Designing a minibinder against a Blautia HU family protein

The target is an HU family DNA-binding protein from Blautia.

Target sequence: MDINEYGKSNIVYTKKFAENRDRTLTQNAFIRRIAKTNGLQIKDADVAVKMVIDELLACLREGLCVKLQGLGTIGTYTRKGRVLEHNAITGGRCESQDKTVVKLVPSQKLNASLRGVEI

Starting binder sequence: SSDSSSDESYVKFLRGLAPKLEKAVKSGEMSLKSGLKLAKIFARAAKEAGDKETYERLQKIIKEIEEMMAN

Computed backbone of the complex, before any changes:
């Protein structure tokens, strides 16, 4: 449980989002990094990244969960709908629908490798 | 090989990548050098997953690329 969210949820939550903007690679920046690291032309790295993403998306749309060695499992599950007794928008009872949600469950090996990493 | 659903999804993922790679190399969208590197990586993954059909497809692509590069 994240104690910061529990004890200082509004302030910590806002700072958490702002901190992530500075340390997030865009897809183009990620592609250029791959090209440099692997001695590939940028156009070839772009093709490679896009084919992997496209195939992963195709698998997910078919309802498959994909286990990627060293990373974890990315897959879909259904989050159950619920009844809201007081909705600020409607002023009354409403029901939310079941949703298909994508989740990455990290491997234990990845989690272990990250235990000493400062963010 | 394994009958588990997670093993099947990885095999299906690899099977979907092979024709995409083949198309990219044959169309010239991807260089032969890069295509060779990726084909070897995907072939190893297919072999480790026990997918002989995809492995053999990728070995054929590797051989074709190597012949083109060896002119």
């Amino acid at each position: 449980m994240d104690i910061n969210e529990y004890g200082k949820s509004n302030i910590v939550y806002t700072k958490k989002f702002a901190e992530n903007r500075d340390r997030t690679l865009t897809q183009n920046a990620f592609i250029r990094r791959i090209a440099k690291t692997n001695g590939l032309q940028i156009k070839d790295a772009d093709v490679a990244v896009k084919m992997v993403i496209d195939e992963l998306l195709a698998c997910l749309r078919e309802g498959l969960c994909v286990k990627l060695q060293g990373l974890g499992t990315i897959g879909t599950y259904t989050r159950k709908g619920r009844v809201l007794e007081h909705n600020a928008i409607t002023g009354g009872r409403c029901e939310s629908q079941d949703k298909t949600v994508v989740k990455l469950v990290p491997s234990q090996k990845l989690n272990a490798s990250l235990r000493g990493v400062e963010i | 090989s394994s009958d588990s659903s997670s093993d099947e999804s990885y095999v299906k993922f690899l099977r979907g990548l092979a024709p995409k790679l083949e198309k990219a190399v044959k169309s010239g969208e991807m260089s032969l050098k890069s295509g060779l590197k990726l084909a070897k990586i995907f072939a190893r993954a297919a072999k480790e997953a026990g997918d002989k059909e995809t492995y053999e497809r990728l070995q054929k692509i590797i051989k074709e690329i190597e012949e083109m590069m060896a002119n």

All structures and binding changes here come from a computer model's assessment of each variant, not from measurements.

1. Problem: The starting binder has no reliable modelled pose, so its contacts are unknown. What do the substitutions Leu17His and Lys20Arg in helix 1 and Phe42Leu in helix 2 do? Solution: They are predicted to be deleterious. The pose remains uncertain, so contacts offer no explanation.

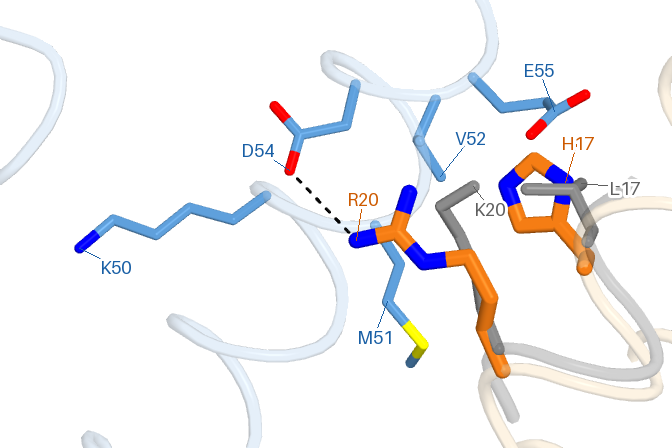
Leu17His and Lys20Arg near target Met51, Val52 and Glu55, with old side chains gray, new ones orange and target residues blue. Dashes in these pictures mark polar contacts in a single prediction; only those that persist from model to model count as bonds in the text.

2. Problem: Again from the starting binder, how do Phe13His and Leu21Asn in helix 1 and Leu38Phe in helix 2 fare? Solution: This variant is predicted to be harmful and still cannot be placed reliably.

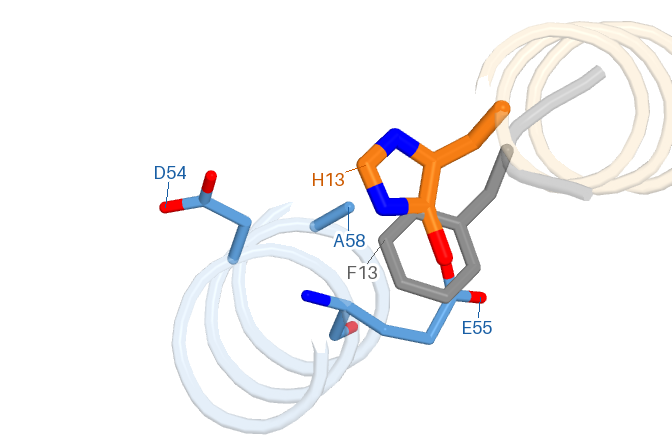
Phe13His near target Asp54, Glu55 and Ala58, with the old binder overlaid on the new pose.

3. Problem: What if the same binder receives Phe13Glu, Lys20Arg and Leu38Lys? Solution: The set is predicted to be deleterious, with no dependable pose. Charging two hydrophobic positions may remove useful packing surface. The starting binder remains the parent sequence, the best so far.

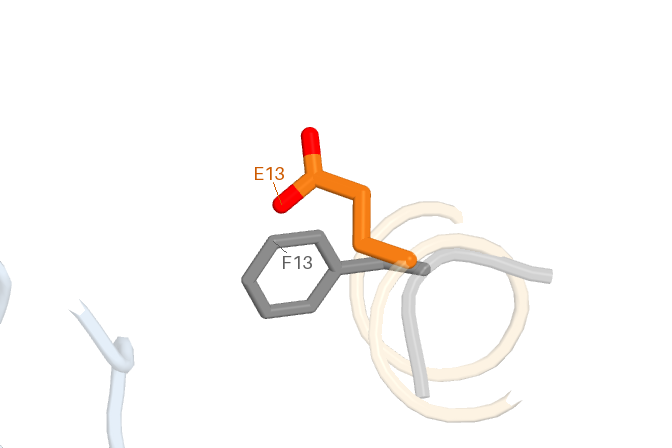
Phe13Glu, with the old binder overlaid on the new pose and no target residue nearby.

4. Problem: With contacts still unknown, what follows from Glu29Lys in the loop after helix 1 and Lys37Phe in helix 2? Solution: The pair is predicted to be beneficial and enters the parent sequence. A credible pose appears, with Phe37 against target Asn38 and Leu40, and Lys29 grazing target Lys43, Asp44 and Val47. Added hydrophobic packing or less repulsion from Asp44 could be responsible.

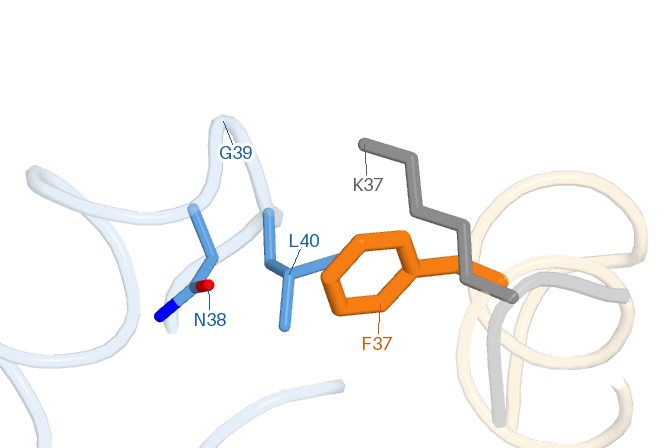
Lys37Phe beside target Asn38, Gly39 and Leu40.

5. Problem: Binder Lys12 in helix 1 forms a salt bridge with target Glu62 and rests on target Leu64. What does Lys12Arg do? Solution: It is predicted to be helpful and is kept. Arginine has the same partners, so the reason is unclear, though its broad charged group may pair better with glutamate.

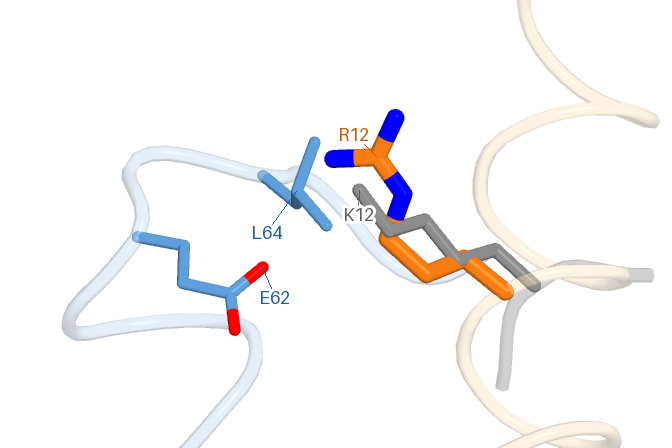
Lys12Arg beside target Glu62 and Leu64.

6. Problem: Binder Ser34 in helix 2 touches and hydrogen-bonds to target Asp44. How does Ser34Gly fare? Solution: Predicted to be strongly beneficial, it joins the parent sequence. Gly34 only brushes target Leu40 and Asp44, but binder Leu38 now reaches target Met51. Removing the side chain probably lets the helix settle closer, outweighing the lost hydrogen bond.

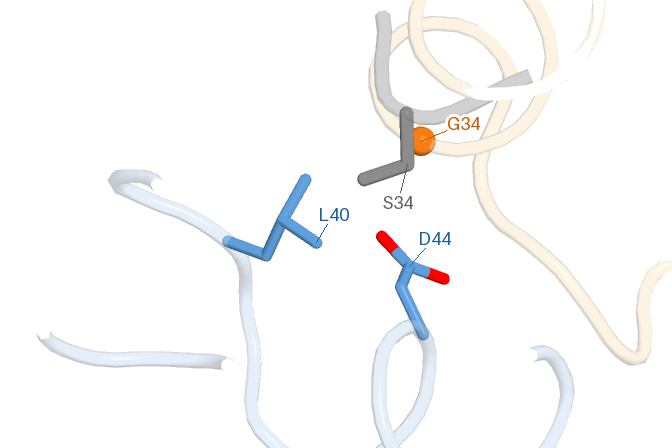
Ser34Gly beside target Leu40 and Asp44.

7. Problem: Binder Gly16 in helix 1 lightly contacts target Glu55. What is the effect of Gly16Trp? Solution: It is predicted to be very harmful, and the pose becomes unreliable. There is probably no room for a bulky ring where this helix approaches the target.

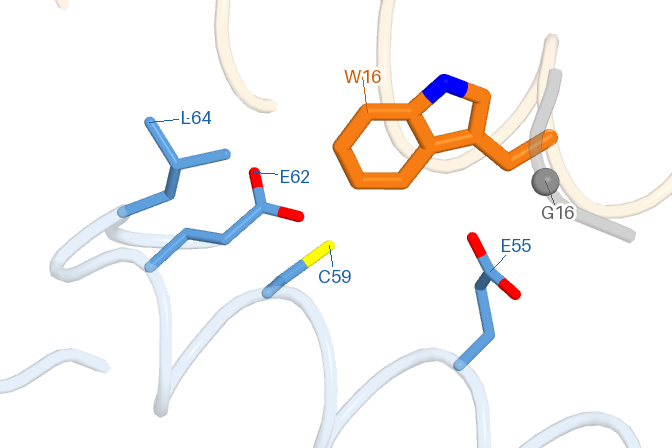
Gly16Trp near target Glu55, Cys59, Glu62 and Leu64.

8. Problem: Binder Lys63 in helix 3 has no lasting target contact. What does Lys63Arg change? Solution: The substitution is predicted to be neutral and is not kept. Arginine preserves the charge and likewise finds no partner.

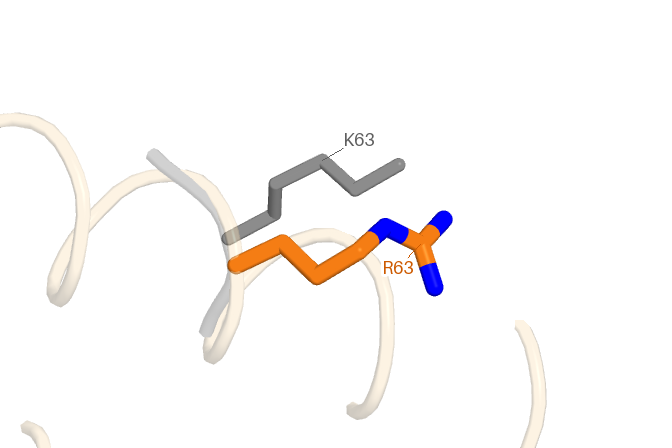
Lys63Arg, with no target residue nearby.

9. Problem: Binder Leu17 lies against target Met51, Val52 and Glu55, while Lys29 skims target Lys43, Asp44 and Val47. How do Leu17Asn and Lys29Glu fare? Solution: Together they are predicted to be strongly deleterious. Of those target partners, Asn17 keeps only Glu55 and Glu29 only Val47. Binder Arg12 loses target Glu55 and Cys59, and binder Phe42 loses target Met51. A polar residue probably disrupts the hydrophobic patch, though the charge reversal may contribute.

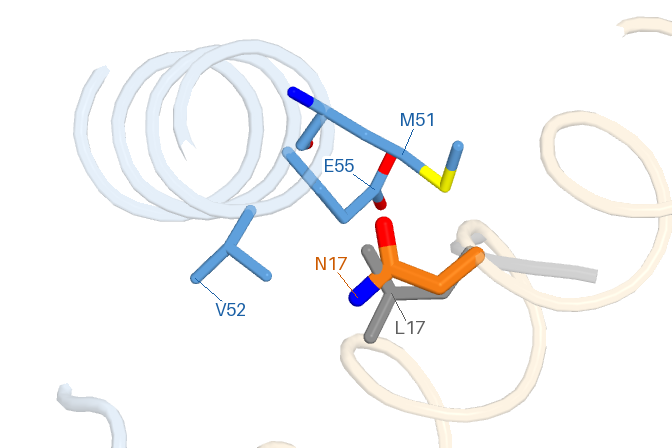
Leu17Asn beside target Met51, Val52 and Glu55.

10. Problem: In the parent sequence, Arg12 now bridges target Glu55 and Glu62 and touches Cys59 and Leu64, while binder Phe37 meets target Asn38 and Leu40. What do Arg12Lys and Phe37Lys do? Solution: These reversions are predicted to be harmful. Lys12 retains only target Glu62 and Leu64. Lys37 touches target Leu40 and hydrogen-bonds to the backbone of Asn38 and Gly39. The lost salt bridge plausibly matters, consistent with arginine's advantage in variant 5, but so may the lost ring.

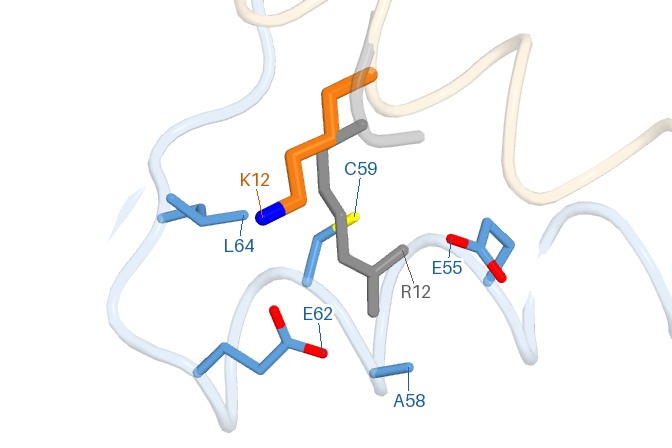
Arg12Lys near target Glu55, Cys59, Glu62 and Leu64.

11. Problem: Binder Arg12 has those same partners, and loop residue Ser31 hydrogen-bonds to target Asp44 through backbone and side chain. What about Arg12Leu with Ser31Asp? Solution: The combination is predicted to be very harmful. Leu12 keeps only target Leu64. Asp31 retains the backbone bond and gains a hydrogen bond to target Gln41 and a salt bridge with Lys43, but puts negative charge beside Asp44. That repulsion and arginine's lost bridges probably outweigh the gains.

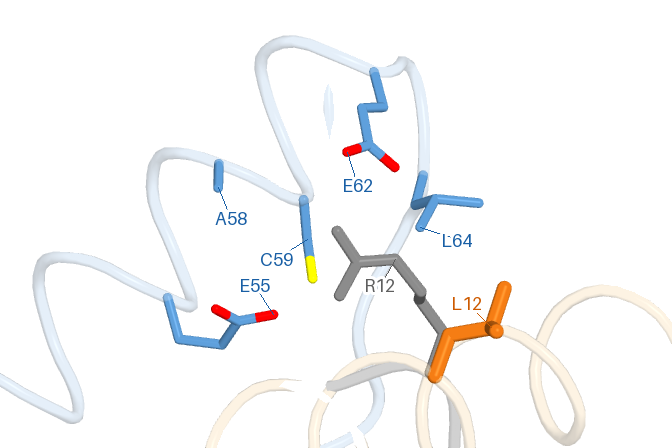
Arg12Leu near target Glu55, Cys59, Glu62 and Leu64.

12. Problem: Binder Ser9 in helix 1 hydrogen-bonds to the backbone of target Cys65, while binder Arg15 (helix 1) and Glu48 (helix 2) lack regular target partners. How do Ser9Ala, Arg15Ser and Glu48Asp fare? Solution: They are predicted to be beneficial and are carried forward. Ala9 grazes target Leu64 and Cys65, and binder Phe13 trades target Leu68 for Val52. Alanine may suit the helix and this nonpolar surface, but no substitution can be credited alone.

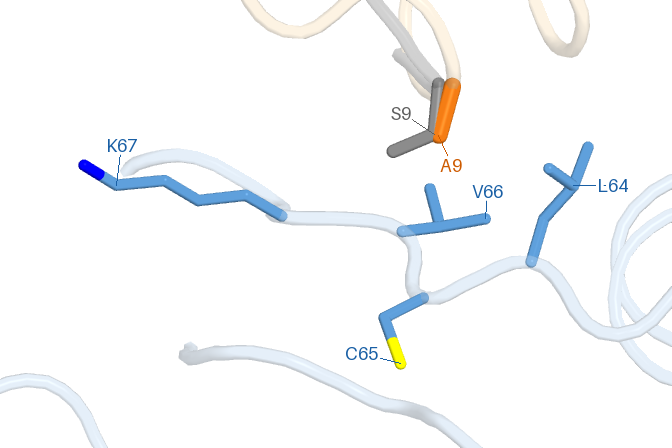
Ser9Ala beside target Leu64, Cys65, Val66 and Lys67.

13. Problem: Binder Lys40 in helix 2 makes no consistent target contact. What does Lys40Arg do? Solution: It is predicted to be harmless but is not retained. Arg40 gains no partner, and binder Lys20 stops packing against target Glu55 at little apparent cost.

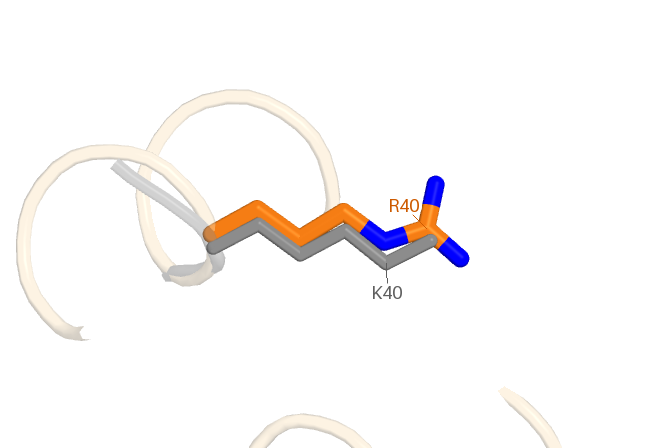
Lys40Arg, with no target residue in range.

14. Problem: Binder Tyr10 in helix 1 leans on target Leu68, while the binder's loop residues Ser6 and Asp7 have no stable target contacts. What follows from Ser6Glu, Asp7Arg and Tyr10Val? Solution: This variant is predicted to be strongly deleterious. Glu6 forms a salt bridge with target Lys67, Arg7 stays unengaged, and Val10 merely brushes Lys67. Binder Phe13 shifts from target Val52 back to Leu68. Losing tyrosine's packing may contribute, alongside the altered loop charges.

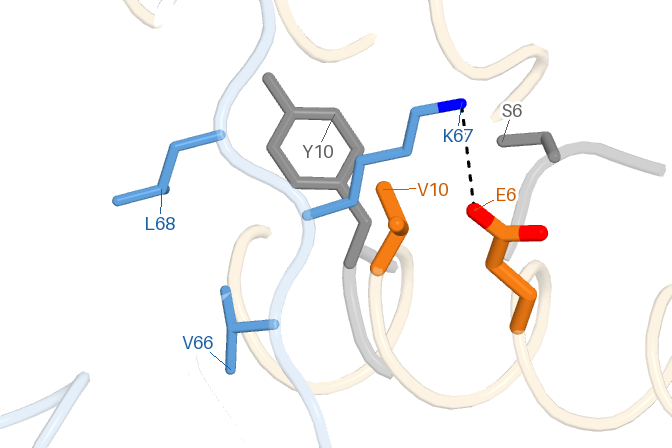
Tyr10Val and Ser6Glu near target Val66, Lys67 and Leu68.

15. Problem: Binder Glu22 in helix 1 has no persistent target partner. How does Glu22Asp fare? Solution: The prediction is neutral, and the parent sequence stands. Asp22 also stays unengaged. Binder Phe13 loses target Val52, suggesting that this contact alone matters little.

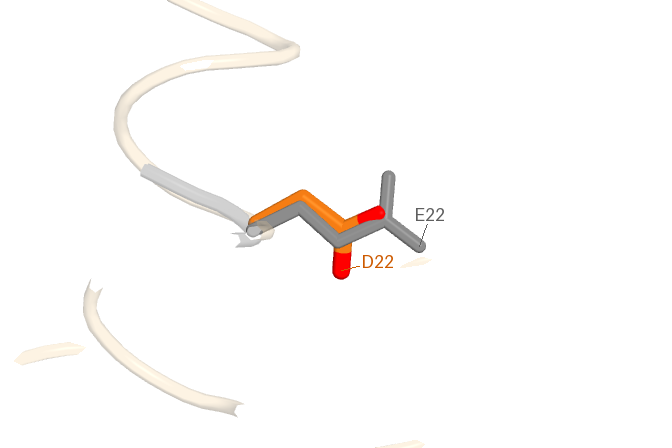
Glu22Asp, with no target residue nearby.

16. Problem: Binder Phe42 rests on target Met51, and binder Asp7 lacks a steady partner. What do Asp7Phe and Phe42Trp do? Solution: They are predicted to be very harmful. Phe7 finds no partner, and Trp42 reaches target Met51 and Val52, but binder Leu38 loses Met51. The larger ring may displace its neighbor, although an exposed Phe7 could also be costly.

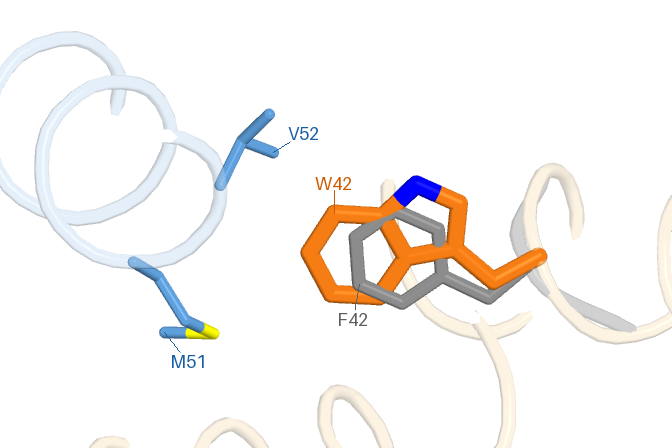
Phe42Trp beside target Met51 and Val52.

17. Problem: Binder Val11 in helix 1 makes no lasting target contact. What is the effect of Val11Ala? Solution: It is predicted to be deleterious. Ala11 is no more engaged, but binder Phe13 replaces Tyr10 against target Leu68. Valine may therefore help position the helix indirectly.

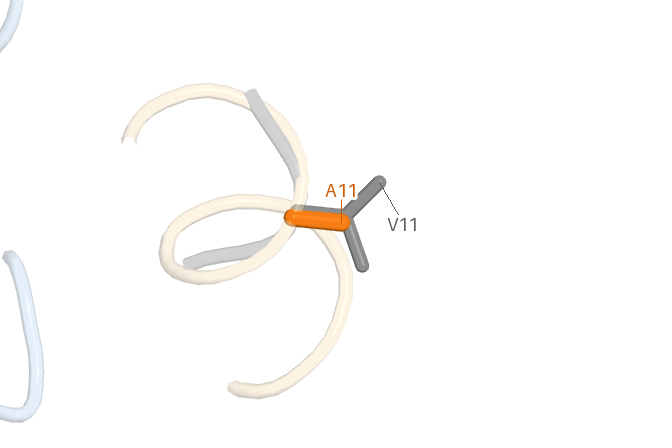
Val11Ala, with no target residue in range.

18. Problem: Binder Tyr10 contacts target Leu68, while binder Lys47 in helix 2 has no regular partner. How do Tyr10Val and Lys47Arg fare? Solution: The pair is predicted to be harmful. Val10 only grazes target Lys67, and Arg47 remains unengaged. Binder Phe13 trades target Val52 for Leu68, binder Phe42 picks up Val52, and binder Lys20 stops packing against target Glu55. As in variant 14, valine seems too short to replace tyrosine.

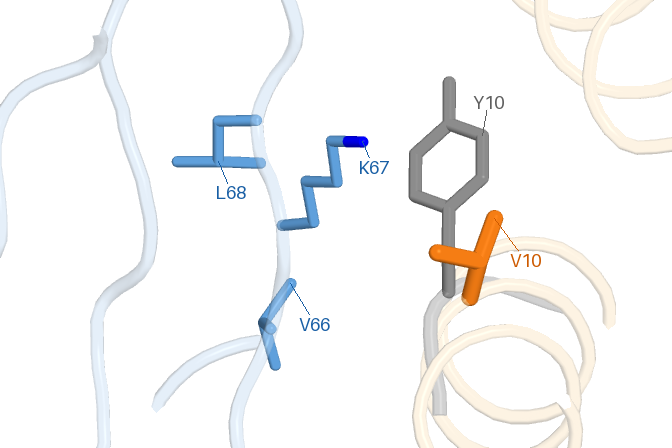
Tyr10Val near target Val66, Lys67 and Leu68.

19. Problem: Binder Met30 in the loop lies against target Asp44, Val47 and Ala48, and binder Tyr10 against target Leu68. What do Tyr10Arg and Met30Gln do? Solution: They are predicted to be strongly deleterious, leaving no trustworthy pose. More polar side chains probably weaken both hydrophobic contacts, though their effects cannot be separated.

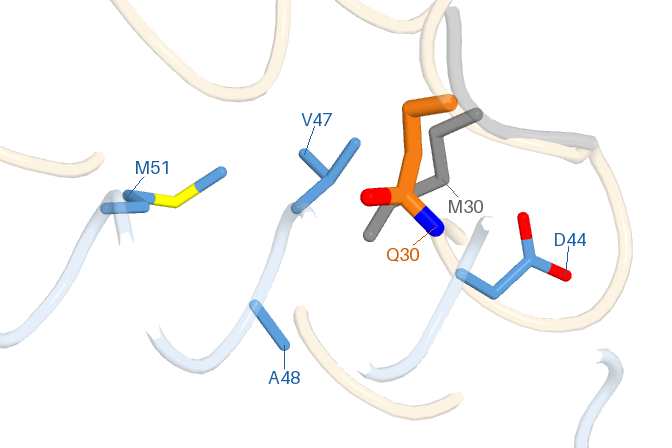
Met30Gln near target Asp44, Val47, Ala48 and Met51, with the variant overlaid on the earlier design's pose.

The best design overall is variant 12, carrying Ser9Ala, Lys12Arg, Arg15Ser, Glu29Lys, Ser34Gly, Lys37Phe and Glu48Asp. Its modelled interface is confident, and its predicted binding is far better than the starting binder's.

Final sequence: SSDSSSDEAYVRFLSGLAPKLEKAVKSGKMSLKGGLFLAKIFARAAKDAGDKETYERLQKIIKEIEEMMAN

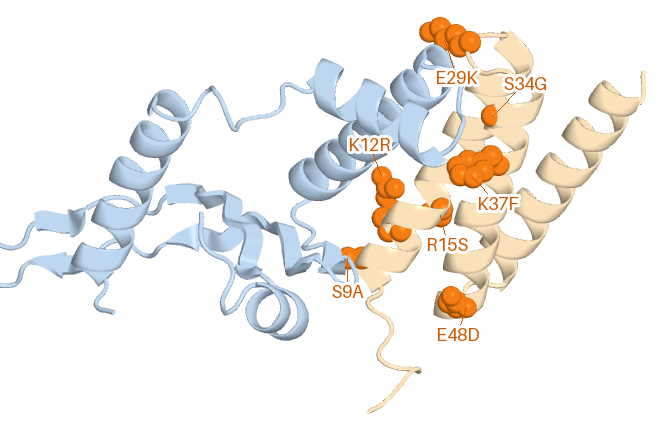
The final complex, with the target pale blue, the binder pale orange and side chains that differ from the start as orange spheres.

The predictions favor a hydrophobic binder face, made of Phe13, Leu17, Leu21, Leu38 and Phe42, over the target helix around Met51 and Val52. Around it, they favor aromatic Tyr10 on target Leu68, aromatic Phe37 on target Leu40, and nonpolar Met30 on target Val47 and Ala48. Target Glu55 and Glu62 suit positive partners, especially binder Arg12, with binder Lys20 also bridging Glu55. Near target Asp44, the preferred binder residues are small and uncharged: hydrogen-bonding Ser31 and, most clearly, Gly34.

The predictions disfavor bulk at binder position 16 and trimming Val11. Less certainly, because these substitutions come in combinations, they disfavor polar residues at 17 and 30, negative charge at 31, tryptophan at 42, and losing the ring at 10 or the charge at 12. Conservative swaps away from the interface are expected to change little.